Biochemist: The target is acidic phospholipase A2 5 from Naja sagittifera: NTYQFRNMIQCTVPSRSWWDFADYGCYCGCGSGTPVDDLDRCCQVHCNCYRQAGEISGCRPKFKTYTYECSGGTLTCKGDNNACAASSCDCDRLAAICFAGAPYNDNNYNIDLKARCN

The starting antibody Fv is: VH: QVQLQQSGPRLVRPSQTLSLTCAISGDSVSKALKIWSWIRQSPSRGLEWLGRTYKLSSWEDDYAVSVKSRITVNPDTSRNQFTLQLNSVTPEDTALYYCARSEHTPRRQSLIFDYWGQGTLVTVSS VL: QSALTQPASVSGSPGQSITISCTGTSSDVRLINYVSWYQQHPDKAPKVLLYEVNKRPSGVSSRFSGSKSGNTASLTISGLQAEDQADYHCSSEVFEGSLVFGGGTKLTVL

A model of the two together, with the target as the first chain:
């Protein structure tokens, strides 16, 4: 769920608040257009991952509680997740890892979506 | 300047719904990463954050575990305000209720409550 | 029970320095990494003094300073003044998007 994703971000990017990723580029907050940078591409992949996971009957990836562990710098989805939980967890895990490897540009925080995300 | 003006009843009977309103001037309830919270204060529990609402691509809500089953915080963009609804109140919900604003900027590690309403003392009793 | 523990009261004389502690009650020390401090005078809303342990907003006196060590954040008030008599609250955001406040500390200036 969203709270678990925030914890994953805090685990992989401990130098930043999860709020830094809540309204970034065109896709961190899920939207449209050309991603503005590598971090925004991470968010685009995450948004598409949620859309695909949501095709599972009754699956709401944003709200689905799953089991995971962050230990020793390793972020792992556990094996006791059902199909919806496993997909939701993997979407969030890959995004949190992607965020850790992407440069953050303060100029791409809270951009004008109507002007720049066509 | 930003100002938060609270309104609502001061006496609520047990089992009813407590409803409070926070009207905003000098800012917009729907501005991205402006975060609108309800906080209450009582002698027994001190300050207690109850919940918040904020606009990203959609409206988001976060609620304290202690009240999650009973609370709703609703934005009203047409009136530039937000409301608290707390269902099934008991005398333990007697408190001074505040609305408050937070704002996030890049590289900030935590939110702070920079503007507060005037407070509304709500008594829950028969 | 709050996840953040403060002493119920502290006292000091004008001109002295005093320290108010805020200790996390769990093994997760991240609670203390980004503590904020609020001052509250009687019948008024809290006012932020410090955020992110030791940062001061514009308009807050340099007599207020913050630090952390281990699982404890501290607010230090130097050059204690009568106007500093108030309640002091620490707060932090916990991982699941909740905010918590400490129990509050009443400062008496003797």
């Amino acid at each position: 769920n969203t709270y678990q994703f925030r914890n994953m971000i805090q685990c992989t990017v401990p130098s930043r608040s999860w709020w830094d990723f809540a309204d970034y580029g065109c896709y961190c907050g899920c939207g449209s257009g050309t991603p503005v940078d590598d971090l925004d591409r991470c968010c685009q992949v995450h948004c598409n991952c949620y859309r695909q996971a949501g095709e599972i009957s009754g699956c709401r990836p944003k709200f689905k509680t799953y089991t995971y562990e962050c230990s020793g710098g390793t972020l792992t989805c556990k094996g006791d997740n059902n199909a919806c939980a496993a997909s939701s967890c993997d979407c969030d895990r890959l995004a949190a890892i992607c965020f850790a490897g992407a440069p953050y540009n303060d100029n791409n925080y809270n951009i004008d979506l109507k002007a720049r995300c066509n | 300047q930003v100002q938060l003006q609270q309104s609502g009843p001061r006496l609520v009977r047990p089992s009813q719904t407590l409803s409070l309103t926070c009207a905003i001037s000098g800012d917009s309830v729907s501005k991205a990463l402006k975060i609108w919270s309800w906080i209450r204060q009582s002698p027994s529990r001190g300050l207690e954050w109850l919940g918040r609402t904020y606009k990203l691509s959609s409206w988001e809500d976060d609620y304290a575990v202690s009240v999650k089953s009973r609370i709703t915080v609703n934005p009203d963009t047409s009136r530039n305000q937000f409301t608290l609804q707390l269902n099934s109140v008991t005398p333990e919900d007697t408190a001074l209720y505040y609305c408050a604003r937070s704002e996030h900027t890049p590289r900030r590690q935590s939110l702070i409550f920079d503007y507060w309403g005037q407070g509304t003392l709500v008594t829950v009793s028969s | 029970q709050s996840a953040l523990t403060q002493p119920a009261s502290v006292s000091g004389s004008p001109g002295q320095s005093i320290t108010i502690s805020c200790t996390g009650t769990s093994s997760d020390v991240r609670l203390i990494n980004y503590v904020s401090w609020y001052q509250q005078h009687p019948d008024k809303a809290p006012k932020v003094l410090l955020y992110e342990v030791n940062k001061r907003p514009s308009g807050v006196s340099s007599r207020f300073s913050g630090s952390k060590s281990g699982n404890t954040a501290s607010l230090t008030i130097s050059g204690l003044q009568a106007e500093d008599q108030a309640d002091y609250h620490c707060s932090s955001e916990v991982f699941e998007g909740s905010l918590v406040f400490g129990g509050g500390t009443k400062l008496t200036v003797l």

How does it sit?

Structural biologist: I number each chain sequentially and mark antibody residues heavy or light; the rest are the target's. Heavy L33, I35, R52, Y54, H104 and L111 surround W19, on a helix. Heavy E60, D62 and R107 form salt bridges with K62, R6 and D106 respectively, while light CDR3 meets the N-terminal helix. All structures and binding changes here are computed, not measured.

Biochemist: Does light E93T bind more tightly than this starting reference?

Structural biologist: No, predicted binding is essentially unchanged, so the reference stays. The shorter threonine loses glutamate's hydrogen bonds to W18 and W19. Extra contact between heavy H104 and D20 may compensate.

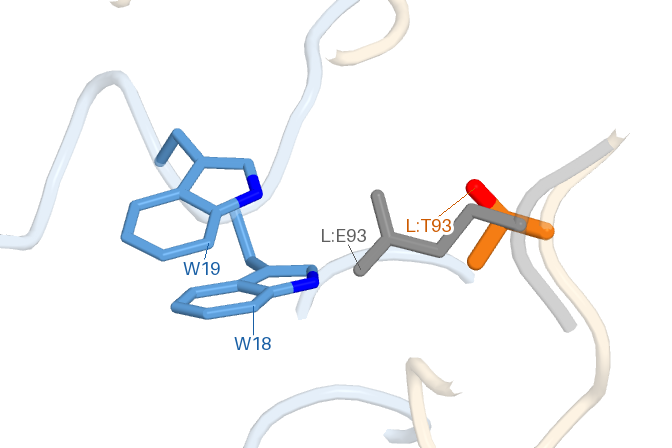
Light E93T beside W18 and W19, with the old side chain gray, the new orange and target residues blue. In every panel, a dashed line is a polar contact in that particular model; the text follows the consensus of the predictions, so the two can differ.

Biochemist: Is heavy R107G with light F95N a help, a hindrance or neither?

Structural biologist: Neither, in the prediction, so the pair is dropped. Glycine keeps the backbone hydrogen bond to D20, but removes both a salt bridge with D106 and a like charge near R16. Asparagine adds hydrogen bonds to N7 and Q10. Gains and losses may cancel.

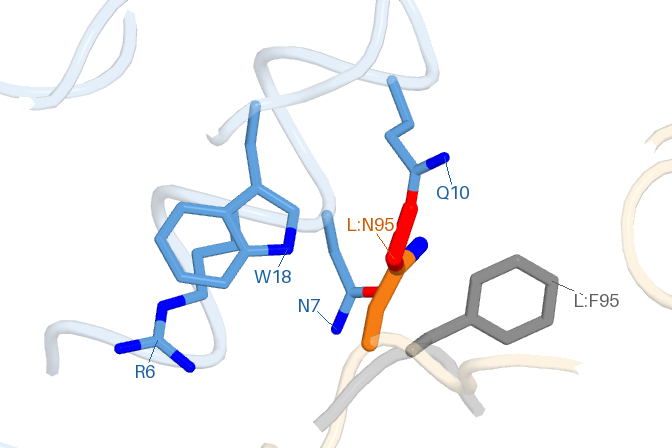
Light F95N beside target R6, N7, Q10 and W18.

Biochemist: Is the candidate with heavy A32S, S57K and R108L plus light G97I worse at binding?

Structural biologist: No, it's predicted to be better, and becomes the reference. Heavy S57 reaches only G29, whereas lysine pairs with D23 and hydrogen-bonds to the backbone of G25 and C28. A long, positive side chain plausibly suits this loop's acid and carbonyls. Heavy S32 adds hydrogen bonds to D23 and N110. The other two positions make little contact, though no mutation is isolated.

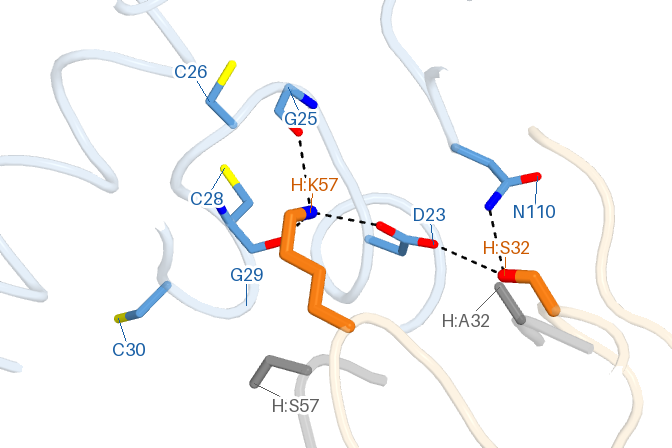
Heavy S57K and A32S beside target D23, G25, C28, G29 and N110.

Biochemist: Where does heavy R107G with heavy Q109K stand?

Structural biologist: Slightly ahead in modelled binding, so both carry forward. Glycine again gives up the D106 salt bridge, and lysine loses glutamine's hydrogen bonds to the S15 and S17 backbone. With no new contact to explain the gain, relief of repulsion near R16 is a possibility.

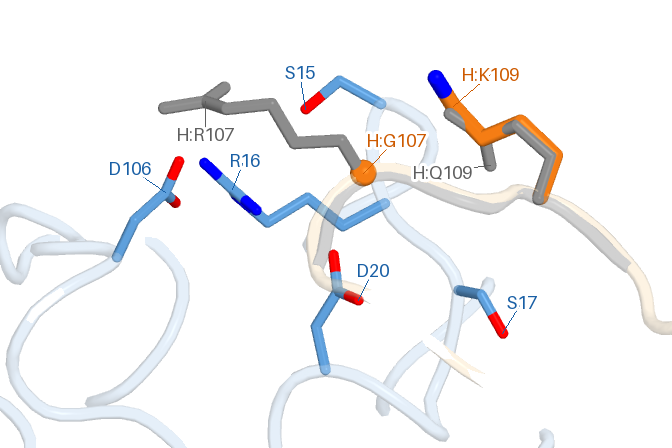
Heavy R107G and Q109K beside target S15, R16, S17, D20 and D106.

Biochemist: Do heavy L56A and K109Q tighten binding?

Structural biologist: No, computed binding hardly moves, and the reference stands. Alanine largely loses leucine's contact with A22 and D23, while glutamine regains the S15 backbone bond and rests against R16.

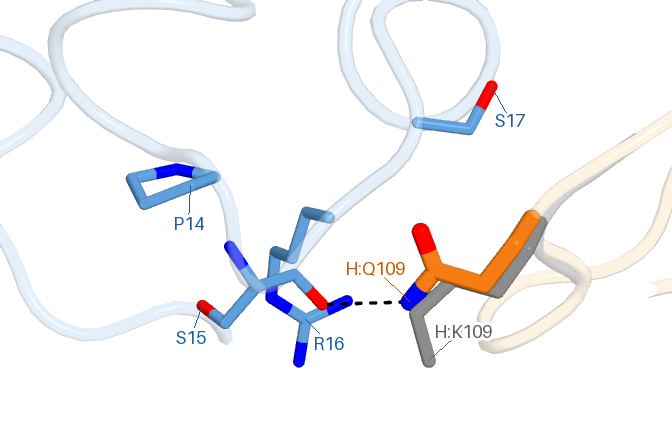
Heavy K109Q beside target P14, S15, R16 and S17.

Biochemist: And your verdict on heavy K109Q alone?

Structural biologist: Neither help nor hindrance is predicted, so lysine stays. The S15 hydrogen bond returns without evident benefit, perhaps because it merely replaces one to water.

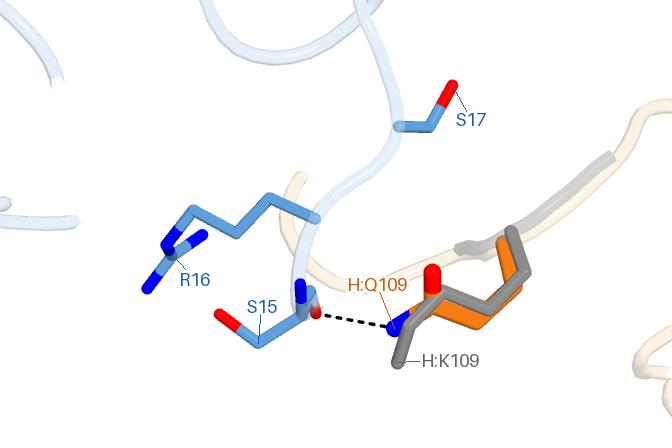
Heavy K109Q beside target S15, R16 and S17.

Biochemist: Are heavy S32Q, P106T and G107E with light F95N worse than the reference?

Structural biologist: Yes, predicted binding is worse, and none is kept. Heavy Q32 holds N110 but loses D23. Heavy E107 loses the backbone bond to D20 and may be repelled by this acidic patch. Threonine touches more residues than proline does, and asparagine still meets N7, but the blame can't be apportioned.

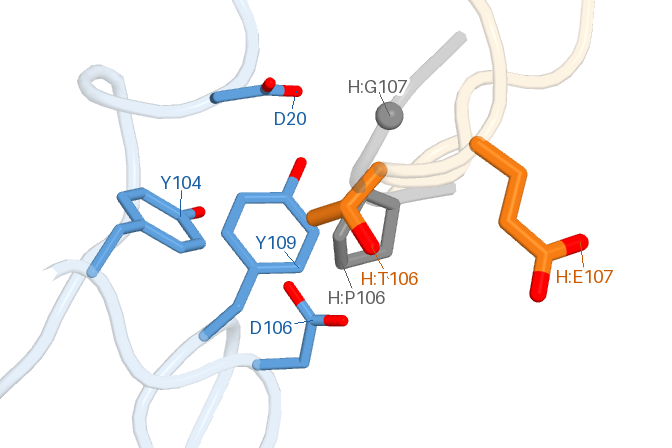
Heavy P106T and G107E beside target D20, Y104, D106 and Y109.

Biochemist: Where does heavy L56P stand?

Structural biologist: Slightly ahead in the prediction, making it the reference. Proline lies against A22 and D23 as leucine does, and neighbouring heavy K57 gains a hydrogen bond to the Y24 backbone. The ring may steady the loop that presents the lysine.

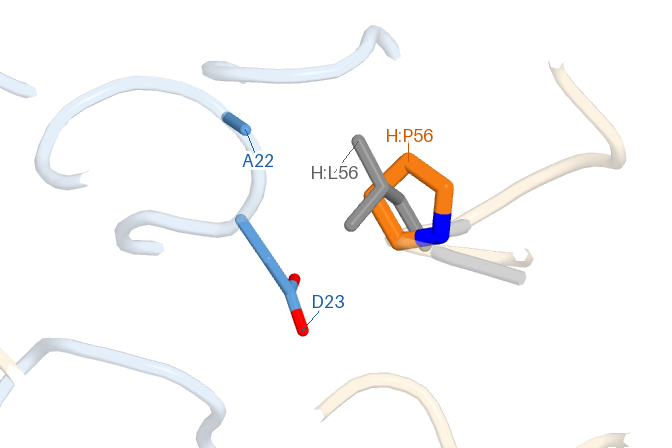
Heavy L56P beside target A22 and D23.

Biochemist: Does the candidate with heavy K57Y and L108K plus light F95H bind more tightly?

Structural biologist: No, modelled binding is weaker, so it's set aside. Tyrosine still bonds to the Y24 and G25 backbone, but being uncharged it forfeits the D23 salt bridge, a likely cost. Histidine also loses most of phenylalanine's contact with N7 and Q10, while heavy 108 remains peripheral.

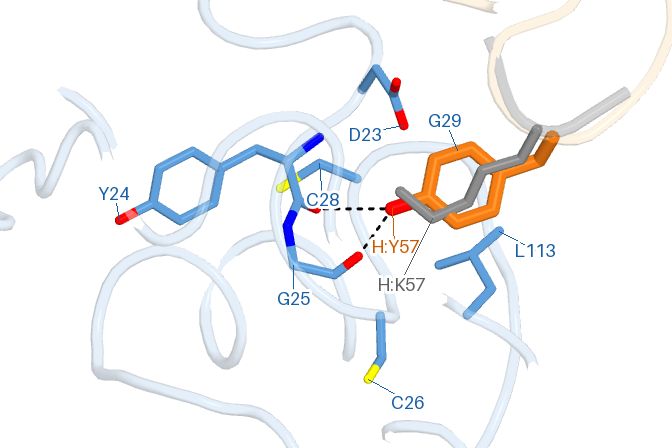
Heavy K57Y beside target D23, Y24, G25, C26, C28, G29 and L113.

Biochemist: Do heavy I35Y and L108N with light F95Q and E96F help or hinder?

Structural biologist: They're a large predicted hindrance, and the reference holds. Locally things look richer: tyrosine adds a hydrogen bond to W19, glutamine bonds to Q10, and phenylalanine trades an N7 hydrogen bond for contact with Y3, R6 and N7. But heavy Y54 leaves W19, and heavy S32 and K57 lose their respective bonds to D23 and Y24. The added bulk may shift the antibody's seating.

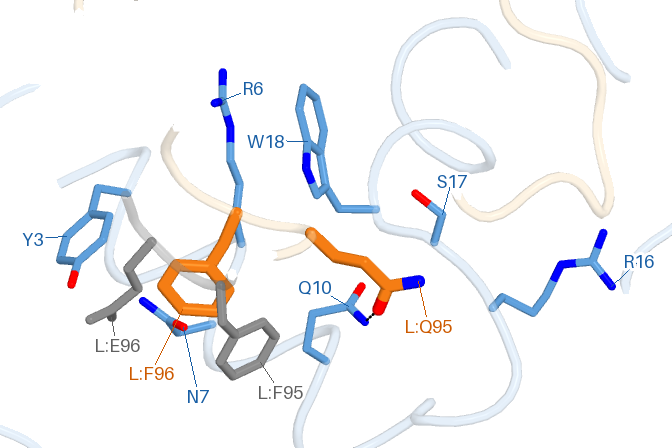
Light F95Q and E96F beside target Y3, R6, N7, Q10 and W18, with the old binder laid onto the new pose.

Biochemist: Is heavy P106H with light F95S worse?

Structural biologist: Yes, far worse by prediction, so neither stays. Histidine gains a hydrogen bond to D106 but leaves Y104, and the small serine loses Q10 and only grazes N7. Losing proline's rigidity may matter, as the contacts alone hardly explain so large a drop.

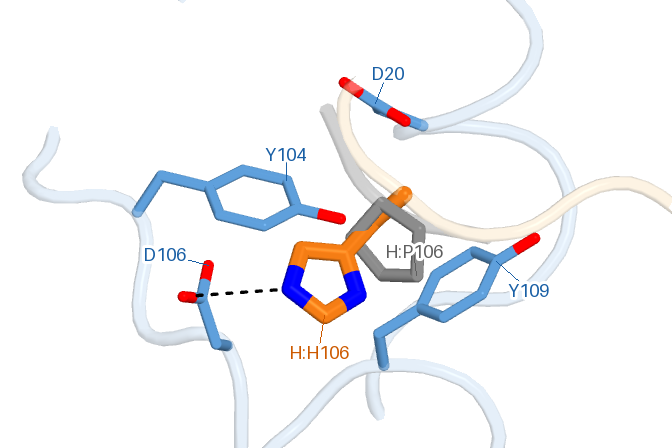
Heavy P106H beside target D20, Y104, D106 and Y109.

Biochemist: Where does the candidate with heavy L33I, I35V and P106N stand?

Structural biologist: Behind in computed binding, so the reference remains. Isoleucine loses Y109, valine still touches W19, and asparagine keeps proline's partners while bonding to D106. However, heavy H104 loses a D20 hydrogen bond and swaps packing against Y109 for a hydrogen bond, and heavy S32 loses D23. The cost may lie in these disturbed neighbours.

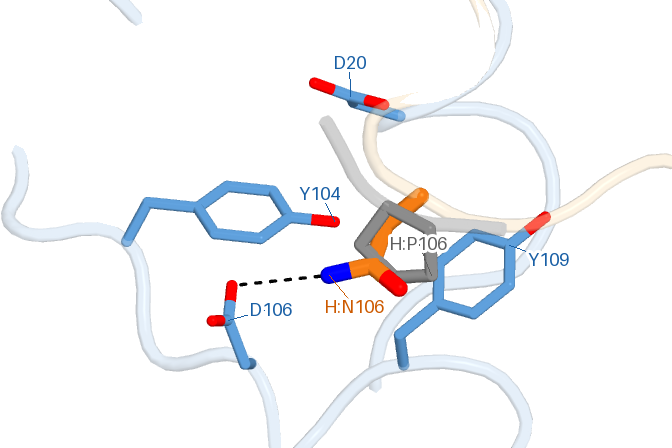
Heavy P106N beside target D20, Y104, D106 and Y109.

Biochemist: Do heavy S32V, R52L and K57R give tighter binding?

Structural biologist: No, it's expected to be much weaker, and all are dropped. Valine has no hydroxyl for D23 and N110. Leucine keeps W19 and removes a like charge near R6, yet heavy Y54 loses its R6 hydrogen bond. Arginine preserves the D23 salt bridge, so the lost hydrogen bonds are plausible, though unproven, causes.

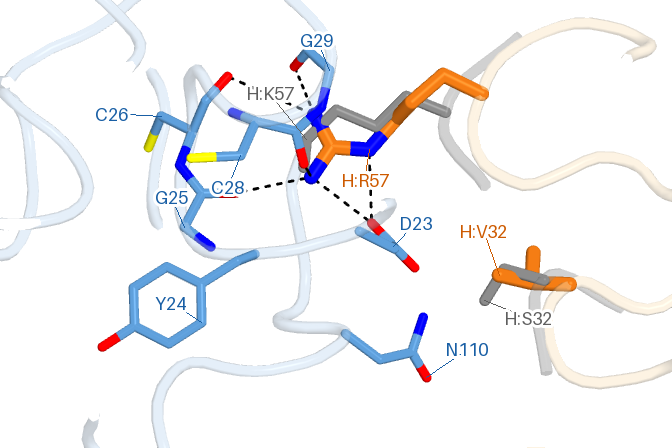
Heavy K57R and S32V beside target D23, G25, C26, C28, G29 and N110.

Biochemist: What's your verdict on heavy L33S with light F95N and E96A?

Structural biologist: A slight predicted help, and all carry forward. Serine largely lets go of Y109 and N110. The light loop trades side-chain contacts with N7 and Q10 for hydrogen bonds from its own backbone: light N95 to N7, and light A96 to R6 and W18. Light I97 also meets Y3. Smaller side chains may let this loop settle closer.

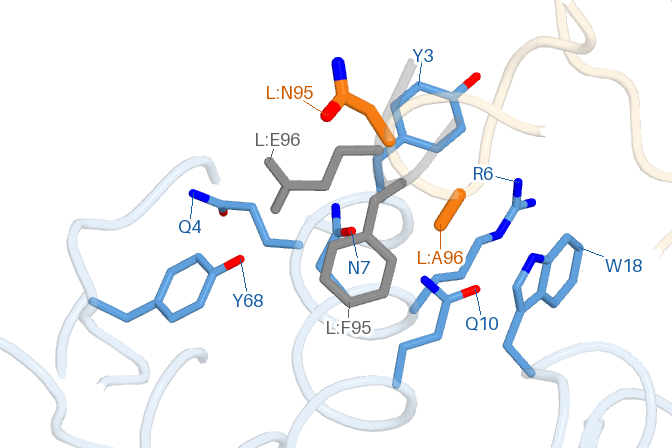
Light E96A and F95N beside target Y3, R6, N7, Q10 and W18.

Biochemist: Which candidate is best overall?

Structural biologist: That one, predicted to bind far better than the start, with a confidently modelled interface. It carries heavy A32S, L33S, L56P, S57K, R107G, R108L and Q109K, plus light F95N, E96A and G97I.

Its sequence is: VH: QVQLQQSGPRLVRPSQTLSLTCAISGDSVSKSSKIWSWIRQSPSRGLEWLGRTYKPKSWEDDYAVSVKSRITVNPDTSRNQFTLQLNSVTPEDTALYYCARSEHTPGLKSLIFDYWGQGTLVTVSS VL: QSALTQPASVSGSPGQSITISCTGTSSDVRLINYVSWYQQHPDKAPKVLLYEVNKRPSGVSSRFSGSKSGNTASLTISGLQAEDQADYHCSSEVNAISLVFGGGTKLTVL

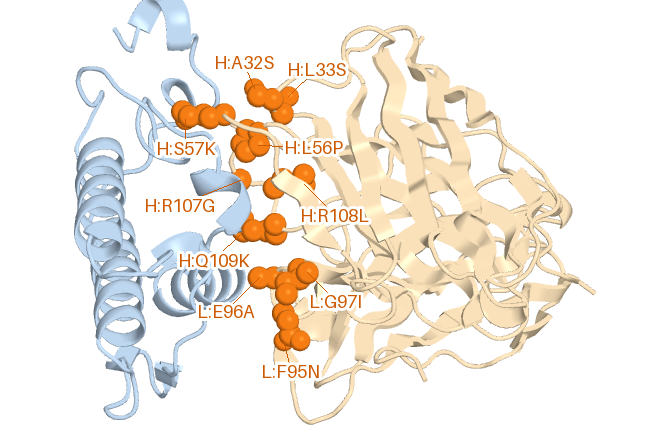
The final complex, with the target pale blue, the binder pale orange and side chains that differ from the start as orange spheres.

Biochemist: So what does this target want?

Structural biologist: The predictions favor enclosing W19 with heavy I35, R52, Y54, H104 and L111, with acids at heavy 60 and 62 facing K62 and R6. Around D23, they favor lysine at heavy 57, proline before it and a small hydroxyl at heavy 32. Proline and glycine suit heavy 106 and 107, and compact residues at light 95 and 96 appear to suit the N-terminal helix. Light 93 and heavy 109 tolerate the alternatives tried.

They disfavor candidates that replace heavy S32, I35, K57 or P106, although those losses all come from grouped mutations. Above all, they argue against adding a contact at the expense of the network around W19, D20 and D23.